# Side-chain edits in a minibinder against prephenate dehydrogenase

The target was prephenate dehydrogenase from Paraferrimonas, represented by a sequence that may cover only one domain. Its site was an almost entirely helical surface of mixed aliphatic and polar residues, which a 91-residue minibinder met mainly through helices 1 and 3.

Target sequence: MATDTVLAQIRASLQTAYRQVHDADKTLEQLGQKGHANFGKIFKADQGFTAESNRFMPYLEEVVSDYDKLAASEQLDPEQLKPLVSKLGLLLNTLAQFKQQLSGAQKSQS

Starting binder: MKKEKRKELKKRKKEFQKLMEKFEKEAFDEELIKVLIEEAKKLFKLYEEIAEEADEDEEEIIDELEDLIESLAEFIKVLAALKDFFKEAKQ

In silico complex, binder last:
Amino acid sequence: MATDTVLAQIRASLQTAYRQVHDADKTLEQLGQKGHANFGKIFKADQGFTAESNRFMPYLEEVVSDYDKLAASEQLDPEQLKPLVSKLGLLLNTLAQFKQQLSGAQKSQS
Amino acid sequence: MKKEKRKELKKRKKEFQKLMEKFEKEAFDEELIKVLIEEAKKLFKLYEEIAEEADEDEEEIIDELEDLIESLAEFIKVLAALKDFFKEAKQ
Repeated sequence: MATDTVLAQIRASLQTAYRQVHDADKTLEQLGQKGHANFGKIFKADQGFTAESNRFMPYLEEVVSDYDKLAASEQLDPEQLKPLVSKLGLLLNTLAQFKQQLSGAQKSQS
Repeated sequence: MKKEKRKELKKRKKEFQKLMEKFEKEAFDEELIKVLIEEAKKLFKLYEEIAEEADEDEEEIIDELEDLIESLAEFIKVLAALKDFFKEAKQ
């Protein structure tokens, strides 16, 4: 069924994202231990997330919770699907931004 | 990484972020999904180019870029599955 395909693809994306979120949060913890940067909330209130955290994992957990509700219904309700996909895309994009900023900081030292 | 590619990457990321935020706020629209796929593919290609041009002393960064490329590829598969799903639901 087309519903099963969409759910399987979202699940695969979440599994891949989990590794990256775990690594990103480990890096944030290390930066905090070195006294670097006060980490504000990763996402603004108007970006669709209910979670408010200075780490990535709570945001991923919110998307996983959305997925669990969608999968339990076995229907692709657009009103459940839109915020899930939006938040997933924003999470991946922000992880990319975070990792790229670290790359620049390591190289430039200043 | 080249200064021009860094500027382009920043621009693509901002544009993608704007599209994701619009996606949440608007009615589900196959055309918006197509636009999202195209923007995600541009990011994917740009990350691949950066990884291919990276110096050897940037190997840790290359590994992280490969992980991002994998994540983006999985997300593009999600968008493609959604596009096909709504195409079928239409008629």

All structures and binding outcomes came from prediction, and none was measured. Each mutant was made from the best binder so far, called the working design, and compared with it.

## The helix 3 face

Glu70Trp replaced a helix 3 glutamate that rested against target Thr16. Predicted binding was diminished, and the edit was dropped. The tryptophan only grazed target Thr16 and Arg19, while binder Phe16 and Gln17 lost contact with target Gly89 and Leu90, respectively. The large ring probably found little to bury against on this polar patch.

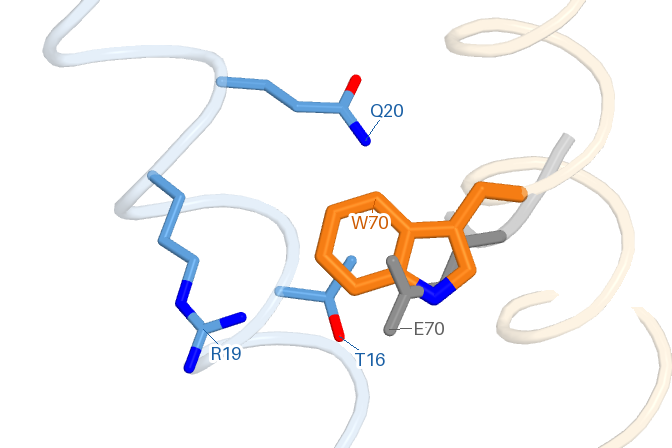
Glu70Trp beside target Thr16, Arg19 and Gln20, with the old side chain in gray, the new one in orange and target residues in blue. Here and below, any dashes link polar atoms that lie close in one sampled model; the description keeps to bonds found in a majority of the models.

Phe75Val shortened a helix 3 side chain that lay against target Val85, Leu88, Gly89 and Leu92. With valine in place, modelled binding was far weaker than for the working design. No reliable bound arrangement emerged. Because glycine has no side chain, target Gly89 likely left a hollow among its aliphatic neighbours that a phenyl ring could fill and valine could not.

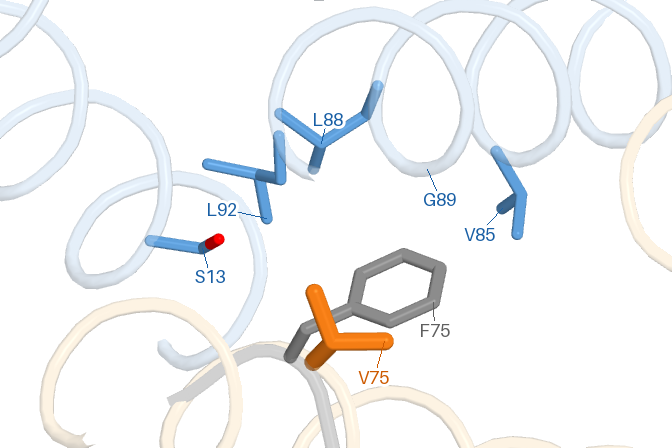
Phe75Val, overlaid on the earlier design's pose, with target Ser13, Val85, Leu88, Gly89 and Leu92.

Gln17Asn/Lys77Arg/Leu82Phe/Phe85Leu altered both contact helices. Binder Gln17 had touched target Leu90, and binder Lys77 target Gln9. Binder Leu82 had met target Val6, Leu81 and Val85, and binder Phe85 target Ala2, Val6 and Leu76. Checked in silico, the mutant looked like a severe downgrade. It could not be placed on the target with confidence. Redistributing bulk between positions 82 and 85 may have spoiled the hydrophobic fit, but no edit was isolated.

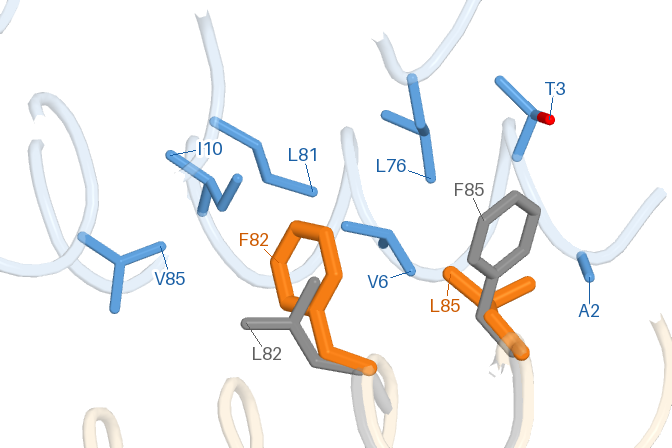
Phe85Leu and Leu82Phe, overlaid on the earlier design's pose, with target Ala2, Thr3, Val6, Ile10, Leu76, Leu81 and Val85.

## Lysines at the interface

Lys13Gln removed a charge from helix 1, where the lysine had contacted target Asn93, Ala96 and Gln97, with hydrogen bonds to the first two. The variant showed greatly improved predicted binding and became the working design. Binder Gln13 kept the backbone hydrogen bond to target Asn93, left target Ala96 and gained a hydrogen bond to target Gln100. A neutral amide, able both to donate and to accept hydrogen bonds, plausibly suited this amide-rich stretch better than a partly buried charge.

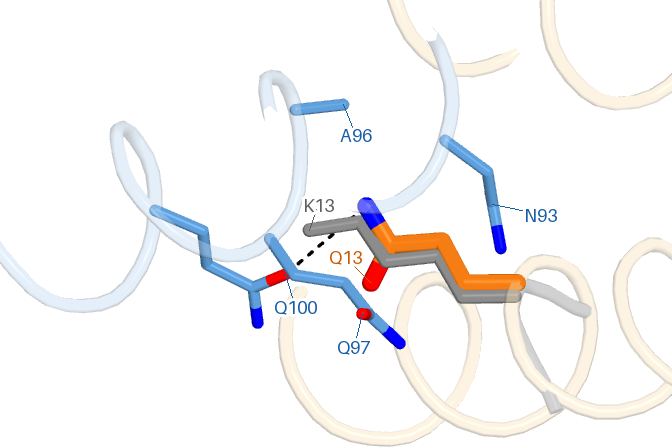
Lys13Gln with target Asn93, Ala96, Gln97 and Gln100.

Lys77Ala trimmed the helix 3 lysine that leaned on target Gln9. Predicted affinity was essentially unaltered, so lysine stayed. Alanine still reached target Gln9, suggesting that neither the long chain nor its charge contributed much.

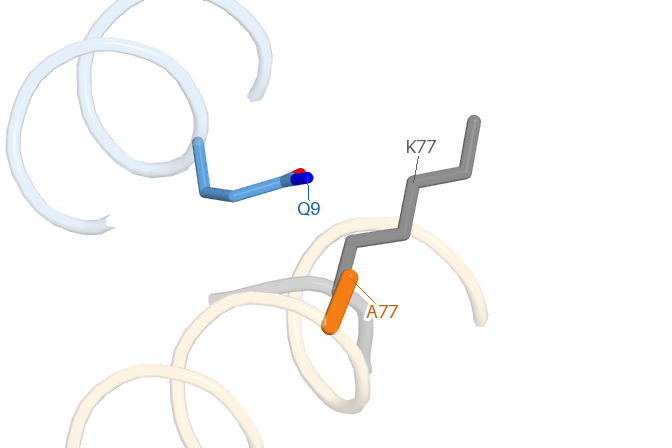
Lys77Ala with target Gln9.

## Helix 1, the adjoining loop and their neighbours

Glu21Met/Glu26Ala/Phe28Asp/Val78Ile spanned helix 1, the following loop and helix 3. Binder Glu21 had hydrogen-bonded to target Gln47 and touched target Leu90, and binder Glu26 had made a backbone hydrogen bond to target Lys82. Binder Phe28 had covered target Pro78, Leu81 and Lys82, and binder Val78 target Gln9 and Ile10. The computed result was a large regression from the working design. Binder Met21 and Ala26 held no lasting contact, Asp28 merely brushed target Lys82, and Ile78 met target Gln9 and Val85. Exchanging an aromatic ring for a carboxylate beside a nonpolar patch was a plausible cause, though the edits could not be separated.

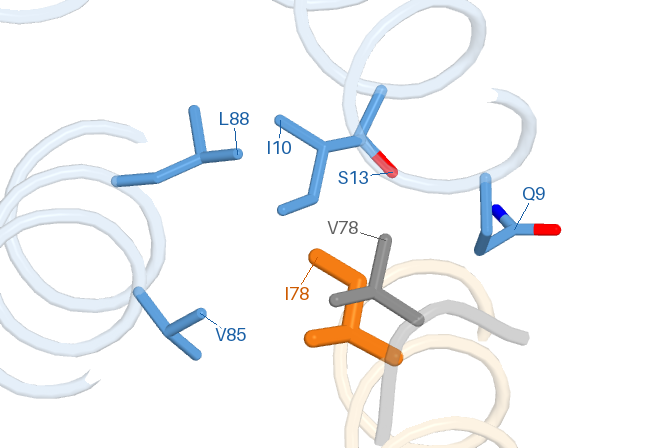
Val78Ile with target Gln9, Ile10, Ser13, Val85 and Leu88.

Met20Tyr changed a helix 1 residue that lay over target Gly89 and Leu90 and made a backbone hydrogen bond to target Ser86. Predicted binding was sharply diminished. Tyrosine touched the same residues and hydrogen-bonded to the backbone of target Gly89, but binder Phe16 lost its contact with that glycine. The rigid ring may have crowded a space that flexible methionine fitted, at a cost the new bond did not repay.

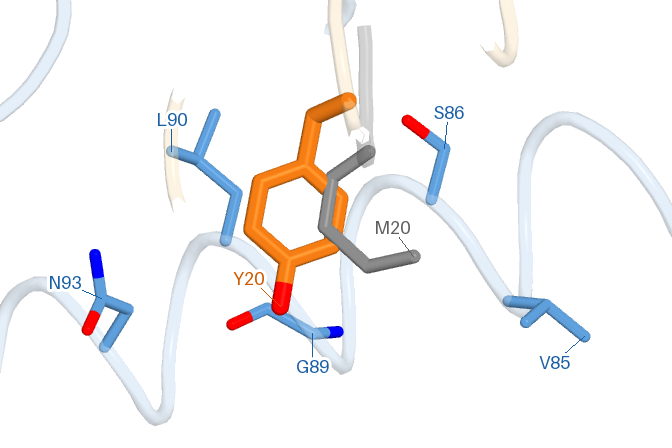
Met20Tyr with target Val85, Ser86, Gly89, Leu90 and Asn93.

Lys2Ser altered the start of helix 1, at a residue with no persistent target contact. With serine in place, expected binding was about the same, and the edit was not kept. Serine also stayed clear of the target, consistent with a position outside the interface.

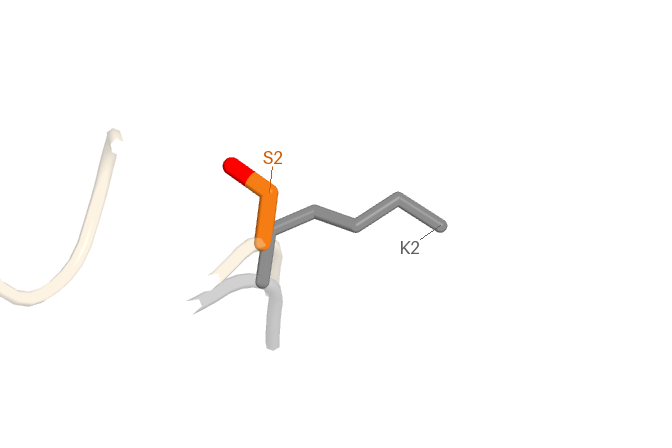
Lys2Ser, with no target residue near enough to be drawn.

Glu26Tyr replaced the loop glutamate whose backbone bonded to target Lys82. In silico this looked like an upgrade, and it joined Lys13Gln in the working design. Tyrosine kept the backbone bond and added no contact of its own. Nearby, binder Glu24 gained a backbone hydrogen bond to target Lys82, and binder Glu21 and Phe23 settled against target Gln47 and Ser86, although some contacts elsewhere lapsed. The benefit may have been indirect, arising from how the loop sat.

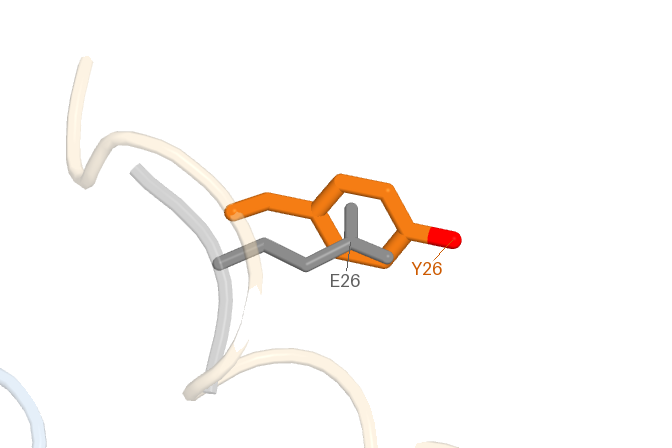
Glu26Tyr, with no target residue near enough to be drawn.

## Across the two contact helices

Arg6Gly/Glu70Lys/Val78His/Phe85Met changed a helix 1 arginine that skimmed target Gln100, along with three helix 3 residues. Of these, binder Glu70 had touched target Thr16 and formed a salt bridge with target Arg19, Val78 had met target Gln9 and Ile10, and Phe85 target Ala2 and Leu76. The variant showed greatly reduced predicted binding. No dependable complex was obtained. Charge reversal opposite target Arg19, a polar ring at position 78, a lost phenyl ring and a helix-weakening glycine could each have contributed.

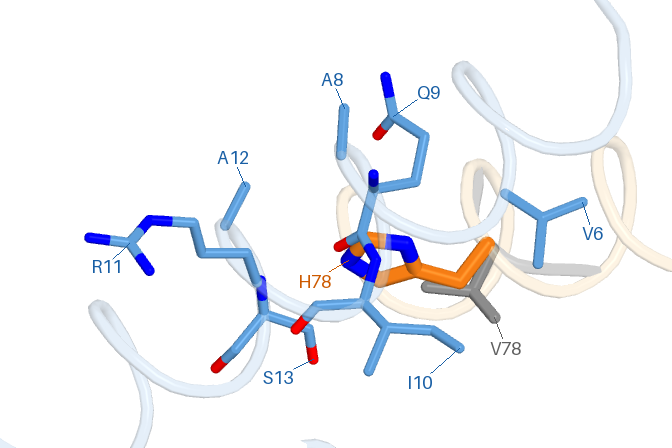
Val78His, overlaid on the earlier design's pose, with target Val6, Ala8, Gln9, Ile10, Arg11, Ala12 and Ser13.

Phe23Leu/Ile61Arg/Glu74Leu/Lys77Asn also involved both helices. Binder Phe23 had lain against target Lys82, Val85 and Ser86, and binder Glu74 against target Ser13. Binder Ile61 had only grazed target Ser103 and Lys107, as binder Lys77 had target Gln9. Predicted affinity was improved, and all four edits were carried forward. Binder Leu74 spread across target Ala12, Ser13 and Thr16, and Asn77 sat more firmly on target Gln9. Binder Leu23 retained target Lys82 and Ser86, while Arg61 remained marginal. Broader helix 3 packing may have helped, but no single edit could be credited.

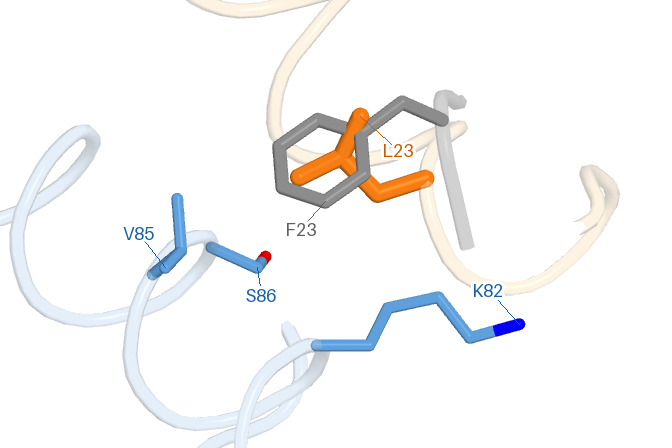
Phe23Leu with target Lys82, Val85 and Ser86.

Gln17Glu placed a charge on the helix 1 residue adjoining target Leu90. The prediction was no appreciable change from the working design, which kept glutamine. Glutamate preserved that contact and added a hydrogen bond to target Gln47, whose value was perhaps offset by the cost of stripping water from a carboxylate.

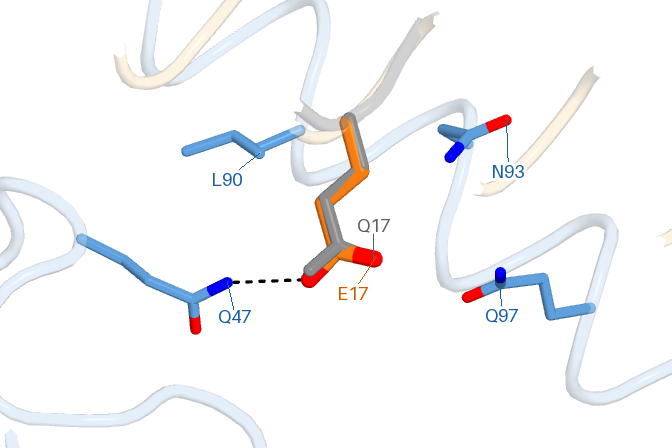
Gln17Glu with target Gln47, Leu90, Asn93 and Gln97.

## The central turns of helix 3

Val78Glu replaced the small hydrophobic residue seated against target Gln9 and Ile10. Modelled binding was severely diminished. The mutant had no trustworthy placement on the target, probably because the original fit would have buried a longer, charged side chain against target Ile10.

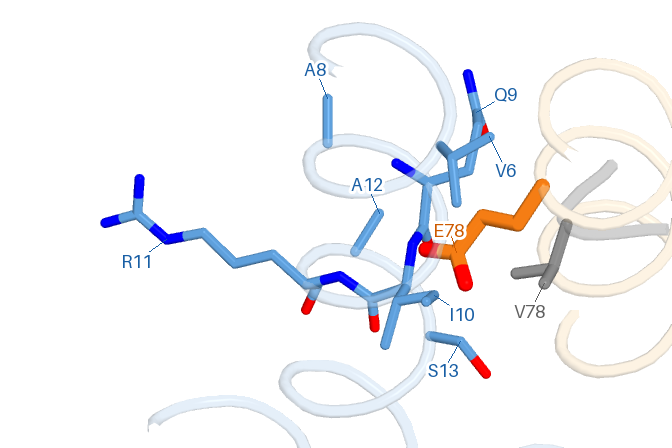
Val78Glu, overlaid on the earlier design's pose, with target Val6, Ala8, Gln9, Ile10, Arg11, Ala12 and Ser13.

Leu74Asp put an acid one turn away, where leucine had covered target Ala12, Ser13 and Thr16. With aspartate in place, predicted binding was about the same, and leucine was retained. Aspartate touched target Ser13 and hydrogen-bonded to target Thr16. A polar bond apparently could substitute for packing here, which cautioned against attributing the earlier four-edit gain to leucine's hydrophobicity.

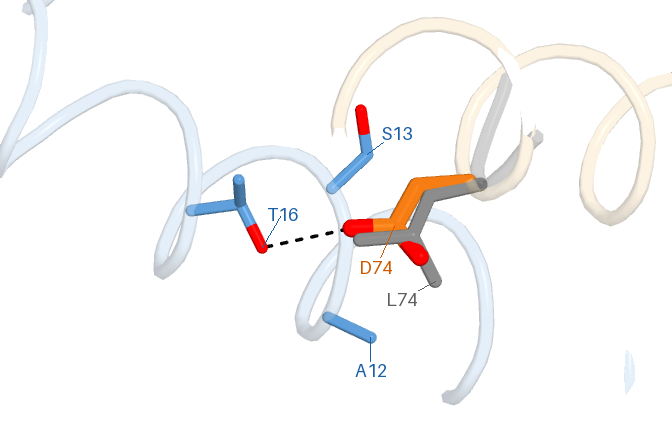
Leu74Asp with target Ala12, Ser13 and Thr16.

Ser71Val/Asn77Leu/Val78Phe/Ala81Val added hydrophobic bulk along helix 3. Binder Ser71 had hydrogen-bonded to target Gln20, Asn77 had touched target Gln9, Val78 target Gln9 and Ile10, and Ala81 target Thr5 and Val6. Checked computationally, the mutant looked like a major downgrade. Its position on the target was uncertain. Larger side chains at 78 and 81 may have held the helices apart, although the removal of the serine hydroxyl could also have mattered.

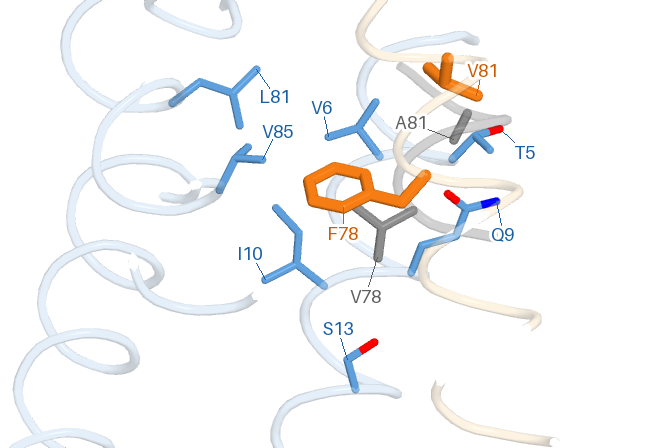
Val78Phe and Ala81Val with target Thr5, Val6, Gln9, Ile10, Ser13, Leu81 and Val85.

Leu68Gly removed a helix 3 side chain that rested on target Ala96. The variant showed essentially unchanged predicted binding and was not adopted. Glycine scarcely reached target Ala96, and the salt bridge from binder Glu58 to target Lys107 was among the contacts lost. New contacts from binder Glu64, Asp67 and Glu70 to target Ser103, Gln20 and Thr16 may have compensated.

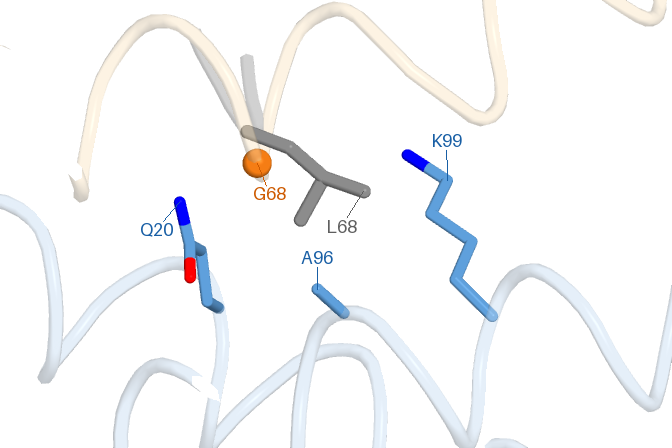
Leu68Gly with target Gln20, Ala96 and Lys99.

## The interface as a whole

The best design carried Lys13Gln/Phe23Leu/Glu26Tyr/Ile61Arg/Glu74Leu/Lys77Asn. It was predicted to bind far better than the starting binder, with a confidently modelled interface.

Final binder: MKKEKRKELKKRQKEFQKLMEKLEKYAFDEELIKVLIEEAKKLFKLYEEIAEEADEDEEERIDELEDLIESLALFINVLAALKDFFKEAKQ

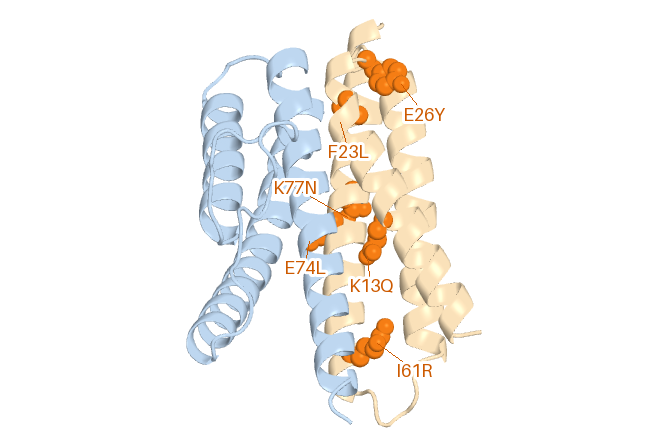
The final complex, with the target in pale blue, the binder in pale orange and side chains that differ from the start as orange spheres.

The predictions favored a closely fitted hydrophobic centre on the binder: a phenyl ring at 75 over target Val85, Leu88, Gly89 and Leu92, flexible methionine at 20 against target Gly89 and Leu90, and compact valine at 78 against target Gln9 and Ile10. Every mutant that changed position 78 fared far worse, though only glutamate was tested alone. Binder Phe28, Ala81, Leu82 and Phe85 extended this nonpolar surface, but evidence for keeping them came only from combined edits.

Around that centre, the predictions preferred glutamine to lysine at binder position 13, tyrosine to glutamate at 26, and glutamate to tryptophan at 70, near target Arg19. Positions 2, 17, 68, 74 and 77 tolerated the single edits tried. The changes to avoid, as modelled, were shrinking the ring at 75, placing a charge at 78 and introducing bulky aromatics at 20 or 70.